A methionine stands out at this site, where two helices of the starting binder meet around it. It belongs to the target, a universal stress protein from Haloplanus, and the binder is a 69-residue minibinder. Every structure and outcome here is computed, with nothing measured at the bench.

Target sequence: MVQRMLVTALVPAAETDEAVSAARCTFDRLVGFGTREPVFESYAMFDHETVSRDRWGDWPPATRVRTEPGASLLERQWAETLTAFLDRLEQLCDALRAHSSLDLMGDAGDVRRVCAELGATEGPTIYVYDQYGLGIRHRNRLDAVLGQDEQVWIVPAEVRY

Starting binder: MLSEAEERAESKEDLREELIELAREFGDFFDRVERFRRYDSDDEFSDRAEETFEDEKQDLIKIIDLLEQ

Predicted starting complex, target first:
């Protein structure tokens, strides 16, 4: 079954149209345009009618990340990223405690998948991406992106995977 | 000088980064064990591989416990 999630790109830009164009390049990379393997099947940005506003809210196509509603959107997406990380952490711990090493060596079960998701830089556990399509998983990396000299915009998209 | 809360937050971020690194290494460990199992099926290899696996598993559990404190 196809799943959907709301993701965001943090892109430097001088104004709204530039931010939308930069983020489109980011999301194009994530769906496999160019030489990159696809992470998501497809995306829809909030400049188009096909995005599910009733599910995700009615967000602007792009917002300066330090202004509302951009700051609230970032806060939401960061909380989702941390929640997904903590959920995977709990799953990993439960599986490691529930099974002997010999059992896991013969049948990794979910442990292999969860380890891969904890280490992933993109995919369904990542809700915030930089302009290059790399997932942001750490607070210090987020702060570095937000602290750059250029004005940073947050651009939402619905992705299918 | 950092406050106690700031020092705790920095320590947890360091542990989170360590956990991510160990989880990647642990995930890769399954590929290494499968490769060795294909080429060497003696009991001595299996015992050493299991001991190494158990050590890595316990390291992950310890880091997770520290992060949850």
């Amino acid at each position: 079954m196809v799943q959907r999630m709301l993701v965001t790109a943090l892109v430097p830009a001088a104004e709204t149209d530039e931010a939308v164009s930069a983020a489109r390049c980011t999301f194009d990379r994530l769906v496999g345009f160019g030489t990159r393997e696809p992470v998501f099947e497809s995306y829809a940005m909030f400049d188009h009618e096909t995005v599910s506003r009733d599910r995700w809210g009615d967000w602007p196509p792009a917002t300066r990340v330090r202004t509302e509603p951009g700051a609230s959107l970032l806060e939401r997406q960061w909380a989702e990223t941390l929640t997904a990380f903590l959920d995977r952490l709990e799953q990993l711990c439960d599986a490691l405690r529930a099974h002997s090493s010999l059992d896991l060596m013969g049948d990794a079960g979910d442990v292999r998948r969860v380890c891969a998701e904890l280490g992933a830089t993109e995919g369904p556990t990542i809700y915030v991406y930089d302009q290059y399509g790399l997932g942001i998983r750490h607070r210090n990396r987020l702060d570095a992106v937000l602290g750059q000299d250029e004005q940073v915009w947050i651009v939402p998209a619905e992705v299918r995977y | 000088m950092l406050s106690e809360a700031e020092e705790r937050a920095e320590s947890k971020e360091d542990l989170r980064e360590e956990l991510i690194e160990l989880a990647r290494e642990f995930g890769d460990f399954f590929d290494r064990v499968e490769r060795f199992r294909r080429y060497d099926s003696d009991d001595e290899f299996s015992d050493r591989a299991e001991e190494t696996f158990e050590d890595e598993k316990q390291d992950l559990i310890k880091i997770i416990d520290l992060l949850e404190q």

Substituted residues are always the binder's, and their contact partners the target's. Each mutant is made from the running best, and its substitutions carry forward only where stated.

## Mutant 1

Glu13 to Asp shortens a residue that hydrogen-bonds to the backbone of target Arg139. Predicted binding comes out about equal to that of the starting design. Asp13 only grazes Arg139, while binder Leu67 gains contact with Leu89, so the bond seems dispensable or compensated.

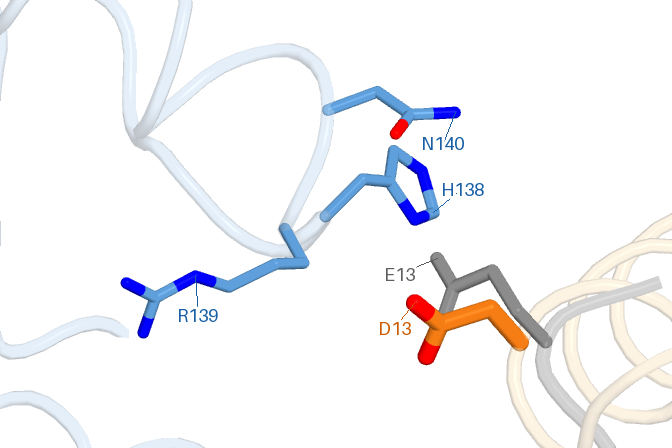
Glu13 to Asp, with the old side chain gray, the new one orange, and target His138, Arg139 and Asn140 blue. Each close-up shows one of several predicted models, with close polar atoms joined by dashes; some don't hold up in repeat predictions, and the text doesn't count them.

## Mutant 2

Glu50 to Ala trims a side chain lying against target Leu102 and Met105. With alanine introduced, predicted affinity falls. No reliable pose emerges, but alanine may be too short to cover this patch.

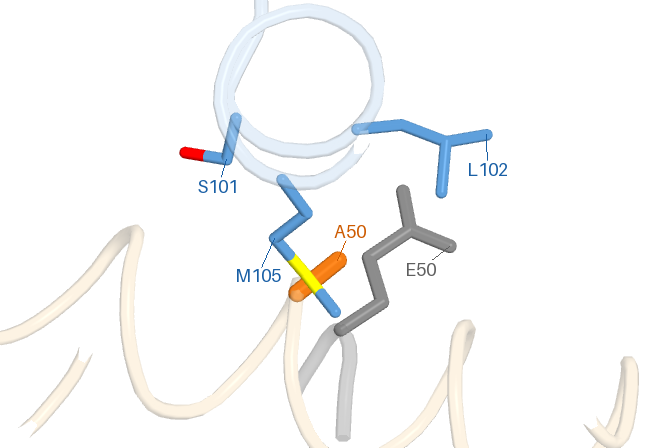
Glu50 to Ala beside target Ser101, Leu102 and Met105.

## Mutant 3

Arg16 to Met, Ile20 to Leu and Arg24 to Ala come together. Arg16 and Ile20 touch target Phe85, Ile20 also meets Arg137, and Arg24 skims Gly119. This mutant's modelled binding is weaker than that of the running best. Its placement is uncertain, so contacts cannot identify the cause.

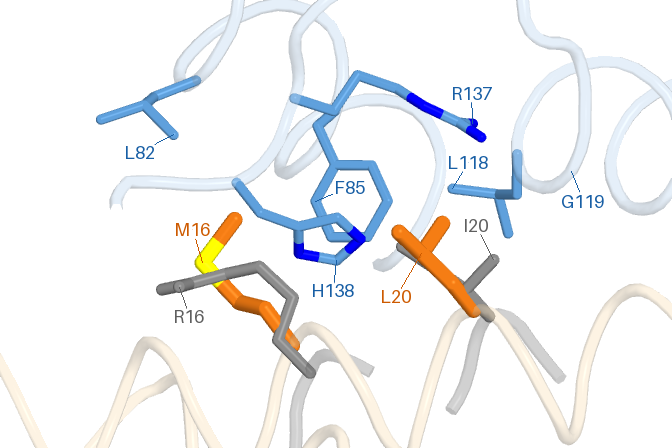
Ile20 to Leu and Arg16 to Met near target Phe85, Leu118 and Arg137.

## Mutant 4

Glu13 to Asp returns with Phe30 to Gln and Leu60 to Met. Glu13 bonds to target Arg139, Phe30 rests on Ala108 and Arg112, and Leu60 on Leu96. Together the substitutions improve predicted affinity, and all three carry forward.

Gln30 keeps touching Arg112 and hydrogen-bonds to target Asp107 and the Leu104 backbone. Met60 stays on Leu96, and Asp13 has no lasting partner. Glutamine's amide may satisfy polar groups that a phenyl ring cannot, though its contribution is not isolated.

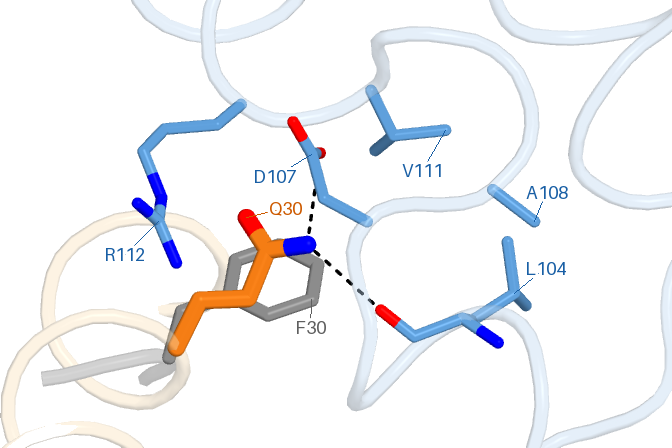
Phe30 to Gln among target Leu104, Asp107 and Arg112.

## Mutant 5

Glu68 to Leu replaces a residue that just reaches target Cys93. Predicted binding gets better, and this becomes the running best. Leu68 lies against target Leu89 and Glu90, probably extending the nonpolar interface while removing a negative charge near Glu90.

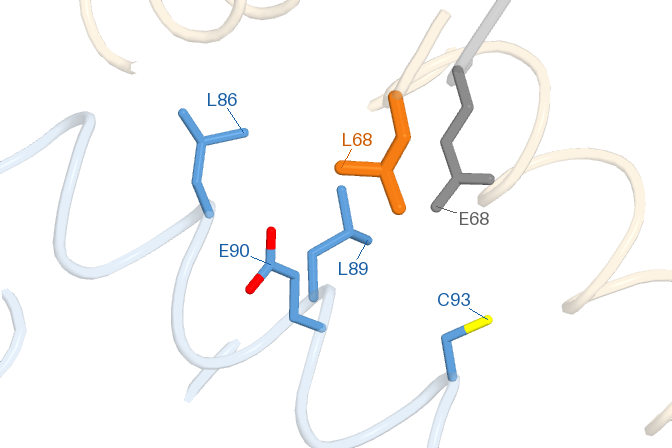
Glu68 to Leu beside target Leu89, Glu90 and Cys93.

## Mutant 6

Arg32 to Glu reverses a charge at a position without a stable target contact. The substitution seems inconsequential for predicted binding. Glu32 finds no partner either, which probably explains the indifference.

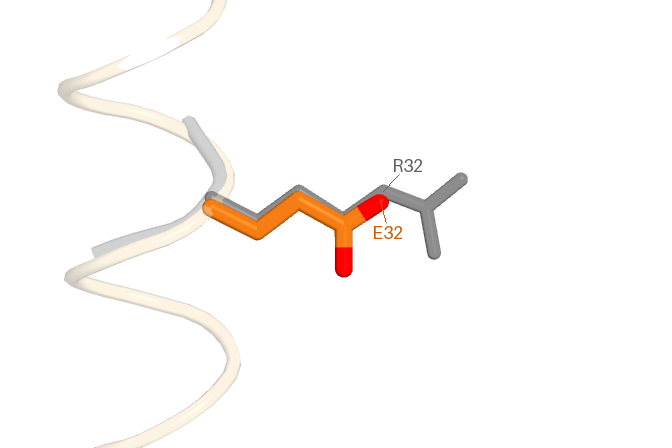
Arg32 to Glu, with no target residue near enough to draw.

## Mutant 7

This mutant combines Glu10 to Met, Asp31 to Tyr and Glu50 to Asp. Glu10 and Asp31 form salt bridges with target Arg139 and Arg112 respectively, and Glu50 touches Ser101 and Met105. Predicted binding comes out far weaker than for the running best, with no dependable pose. Removing two salt bridges is a plausible cause, as is shortening residue 50.

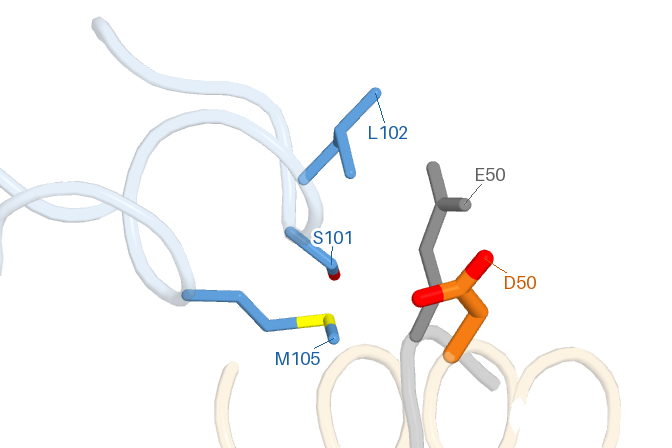
Glu50 to Asp near target Ser101, Leu102 and Met105.

## Mutant 8

Ala5 to Ile accompanies Phe53 to Val and Ile64 to Val. Ala5 brushes target Leu86, Phe53 meets Met105, and Ile64 sits among Leu89, Leu92 and Cys93. With these introduced, computed affinity falls. Ile5 makes no lasting contact, and both valines keep the old partners, but binder Gln30 and Glu54 each lose a hydrogen bond. The smaller side chains may fill the interface less snugly.

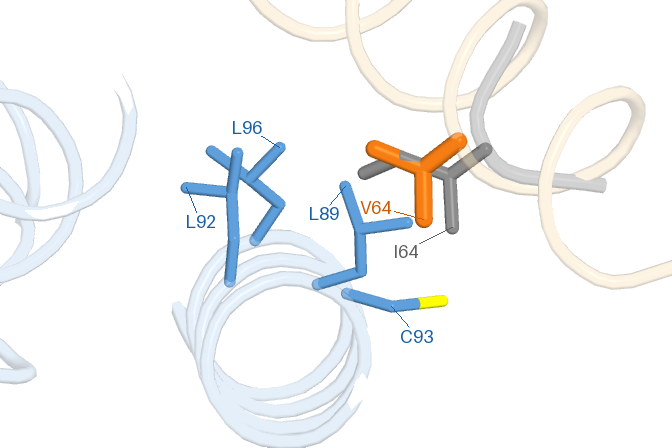
Ile64 to Val among target Leu89, Leu92, Cys93 and Leu96.

## Mutant 9

The substitutions are Glu10 to Gln, Asp13 to Gln and Met60 to Tyr. Glu10 pairs with target Arg139, Asp13 grazes His138 and Arg139, and Met60 covers Leu96. This mutant's predicted binding is far weaker than that of the running best. No convincing complex forms, perhaps because neutral glutamine forfeits the salt bridge or tyrosine crowds Leu96.

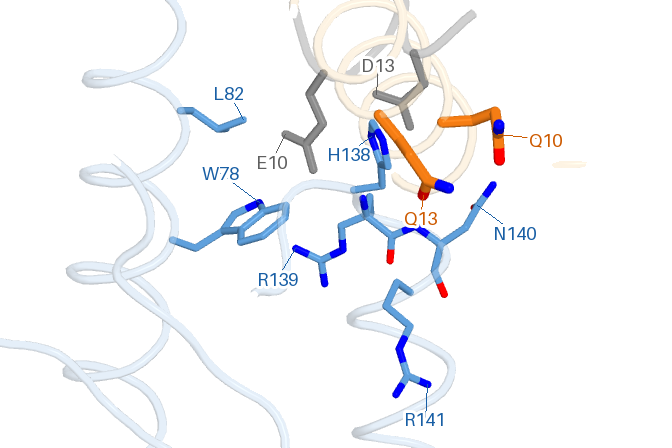
Asp13 to Gln and Glu10 to Gln, laid onto the earlier pose near target Trp78, His138 and Arg139.

## Mutant 10

Phe53 to Arg, Ile61 to Trp and Leu67 to Ile alter the binder's third helix. Phe53 contacts target Met105, Ile61 meets Leu96 and Arg97, and Leu67 touches Leu89. The combination severely compromises predicted affinity and leaves the pose unresolved. Either a charge or a bulky ring could disrupt this largely nonpolar face.

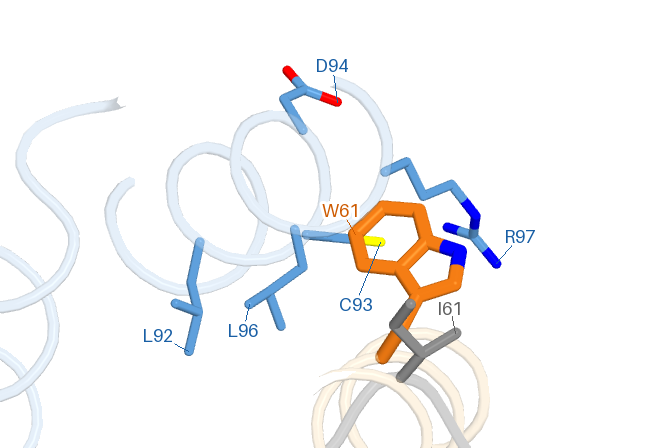
Ile61 to Trp, overlaid on the earlier pose beside target Cys93, Leu96 and Arg97.

## Mutant 11

Phe53 to Leu alone removes a ring resting on target Met105. Modelled binding gets worse. Leu53 still touches Met105, but binder Glu17 loses its salt bridge to Arg137 and binder Ile20 its contact with Leu118. The smaller side chain may change how the whole binder sits.

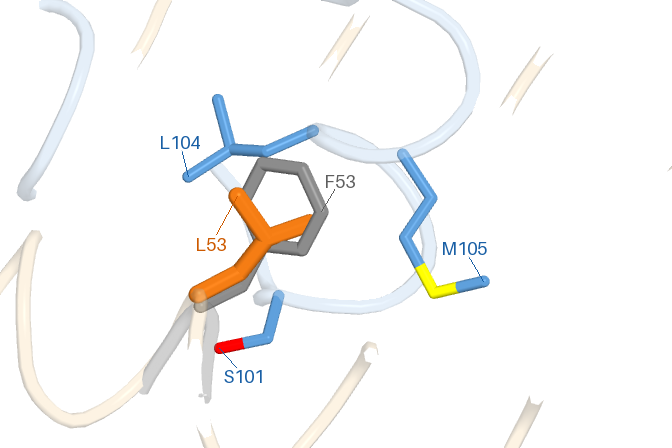
Phe53 to Leu beside target Ser101, Leu104 and Met105.

## Mutant 12

Ser46 to Leu and Glu54 to Gly now accompany Phe53 to Leu. Ser46 skims target Met105, Phe53 lies against it, and Glu54 hydrogen-bonds to Ser101. The set seems favorable to predicted binding, and all three carry forward.

Leu46 now presses on Met105, as does binder Val33, while Leu53 reaches both Leu104 and Met105. Gly54 hardly meets Ser101. Since Leu53 alone is unfavorable, its companions evidently matter, perhaps by adding nonpolar cover and making room for a closer fit.

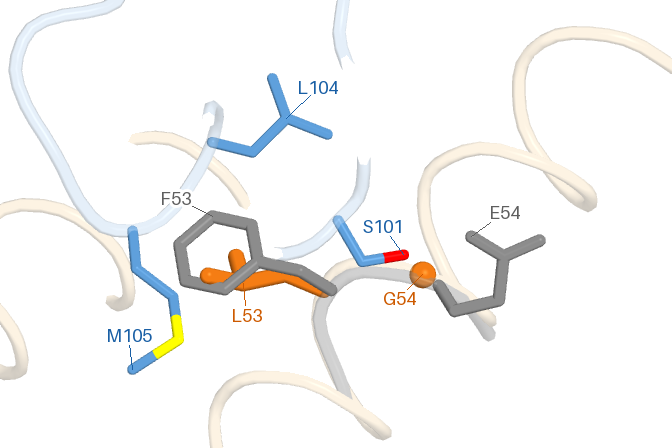
Phe53 to Leu and Glu54 to Gly near target Ser101, Leu104 and Met105.

## Mutant 13

Arg16 to Thr joins Arg37 to Met and Glu50 to His. The arginines hydrogen-bond to the target backbone at Arg137 and Met105 respectively, while Glu50 touches Ser101, Leu102 and Met105. With these changes, predicted affinity drops. Both bonds vanish, His50 leaves Met105, and binder Leu2 and Glu6 lose contacts. Arginine's long reach as a hydrogen-bond donor may be part of what is missing.

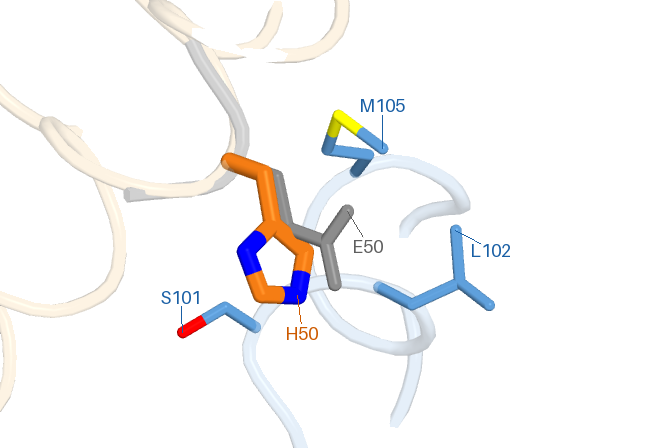
Glu50 to His facing target Ser101, Leu102 and Met105.

## Mutant 14

Leu2 to Val, Ile64 to Met and Leu67 to Arg change both ends of the binder. Leu2 touches target Ala79 and Leu82, Ile64 meets Leu89, Leu92 and Cys93, and Leu67 shares Leu89. This mutant's computed binding is far weaker than that of the running best. Its placement is unreliable, possibly because these nonpolar patches tolerate the new shapes or charge poorly.

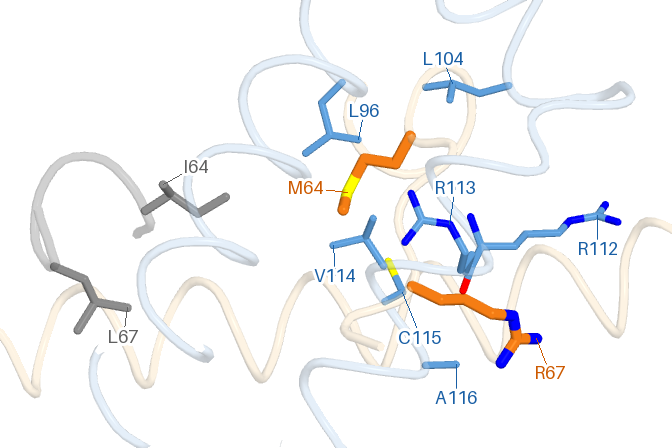
Ile64 to Met and Leu67 to Arg, laid onto the earlier pose, with target Leu96, Leu104, Arg112 and Cys115.

## Mutant 15

Phe26 to Met and Gly27 to Lys come with Glu50 to His. Phe26 rests on target Leu104 and Val111, Gly27 has no regular partner, and Glu50 spans Ser101, Leu102 and Met105. The trio gives a sharply reduced predicted affinity and no trustworthy pose. Losing the ring or fitting lysine into glycine's space could contribute.

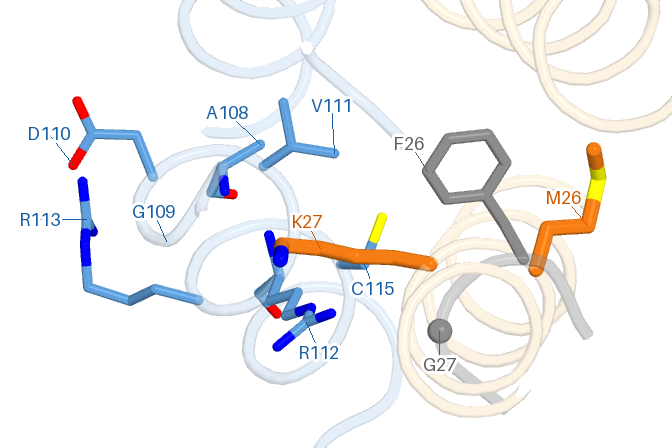
Phe26 to Met and Gly27 to Lys, superimposed on the earlier pose near target Val111, Arg112 and Cys115.

## Mutant 16

Glu50 to His is now made alone, at the contact with target Ser101, Leu102 and Met105. Predicted binding comes out weaker than for the running best. His50 keeps these partners and adds a hydrogen bond to Ser101, so local contacts do not explain the result. Farther away, binder Leu2 leaves Ala79 and Leu82, and binder Glu6 loses its bond to Thr83.

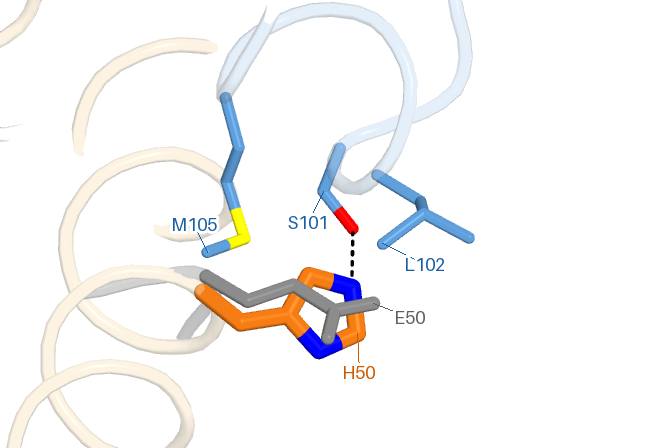
Glu50 to His beside target Ser101, Leu102 and Met105.

## Mutant 17

This mutant carries Glu17 to Gly, Arg37 to Asp and Leu46 to Ile. Glu17 forms a salt bridge with target Arg137 and a hydrogen bond with His138, Arg37 bonds to the Met105 backbone, and Leu46 leans on Met105. Expected affinity falls steeply. Ile46 retains its contact, but Gly17 only brushes His138, Asp37 has no partner, and binder Leu2 and Glu6 again lose contacts. The missing polar links are a likely cause.

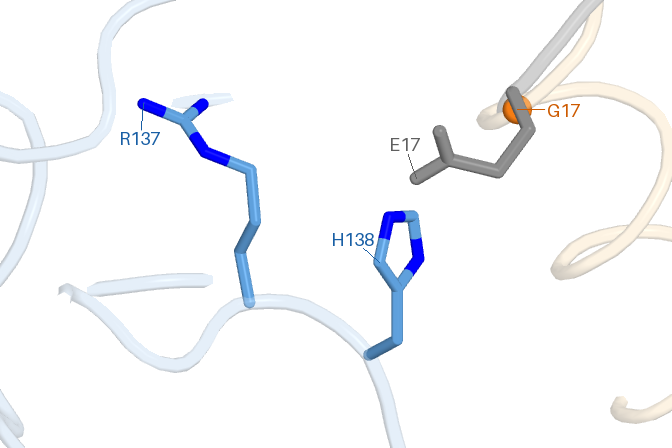
Glu17 to Gly opposite target Arg137 and His138.

## Mutant 18

Glu10 to Ala, Ile20 to Val and Val33 to Asn are combined. Glu10 pairs with target Arg139, Ile20 touches Phe85, Leu118 and Gly119, and Val33 meets Met105. This mutant's predicted binding is much weaker than that of the running best, with no settled pose. A lost salt bridge and thinner nonpolar packing may both matter.

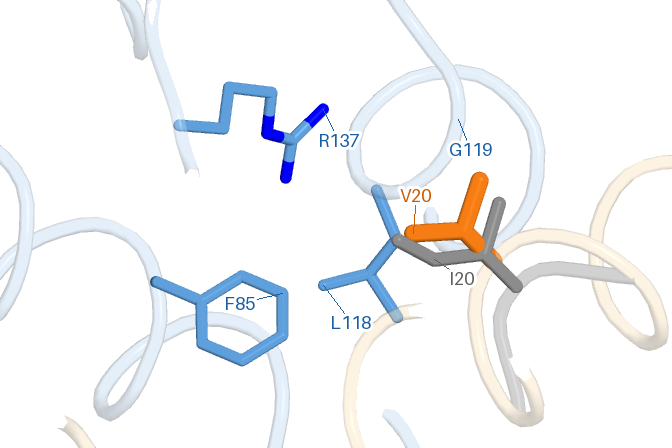
Ile20 to Val among target Phe85, Leu118, Gly119 and Arg137.

## Mutant 19

Ala9 to Tyr accompanies Arg16 to Val and Glu17 to His. Ala9 touches target Leu86, Arg16 bonds to the Arg137 backbone, and Glu17 engages Arg137 and His138. Together the substitutions compromise predicted affinity. Tyr9 spreads over Leu82, Phe85 and Leu86 and bonds to the Arg137 backbone, whereas Val16 and His17 keep only packing contacts. The gains apparently fail to offset the lost polar links.

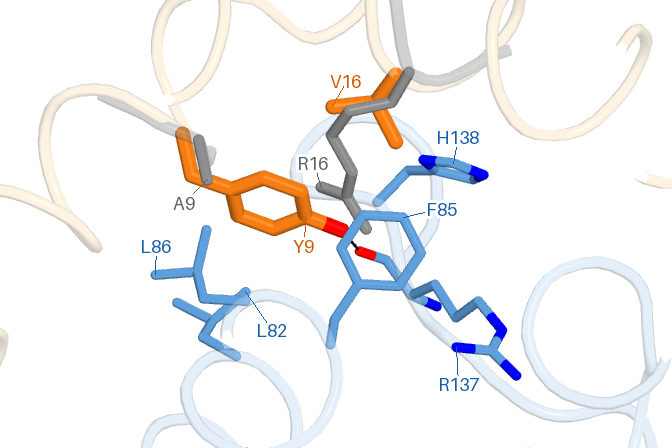
Arg16 to Val and Ala9 to Tyr near target Leu82, Phe85, Leu86 and Arg137.

## The overall best

Mutant 12 is the overall best, with far stronger predicted binding than the starting design. It carries Glu13 to Asp, Phe30 to Gln, Ser46 to Leu, Phe53 to Leu, Glu54 to Gly, Leu60 to Met and Glu68 to Leu.

Final binder: MLSEAEERAESKDDLREELIELAREFGDFQDRVERFRRYDSDDEFLDRAEETLGDEKQDMIKIIDLLLQ

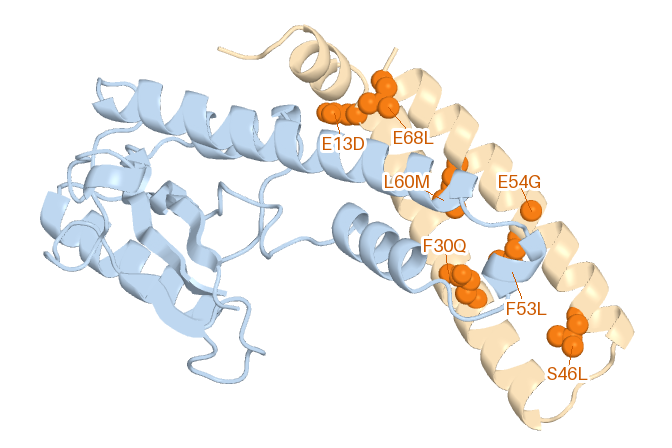
The final complex, with the target pale blue, the binder pale orange and the changed side chains as orange spheres.

The predictions favor nonpolar cover around target Leu104 and Met105, supplied by binder Phe26, Val33, Leu46 and Leu53, with Leu53 favored only alongside Leu46 and Gly54. Binder Met60, Ile61, Ile64 and Leu67 continue that surface along the target helix from Leu89 to Leu96, and binder Ile20 covers Phe85. Leucine is also preferred to glutamate at binder position 68, although its contacts do not persist in the final model.

Around this core, the predictions favor binder Glu10 and Glu17 opposite target Arg139 and Arg137, and long hydrogen-bond donors (binder Arg16, Gln30, Arg37 and Lys57) reaching the target backbone. Glutamate fares better than alanine or histidine at binder position 50. Mostly on the evidence of combined substitutions, they disfavor removing these polar links, shrinking core side chains to valine, or putting charges and larger rings into the nonpolar face.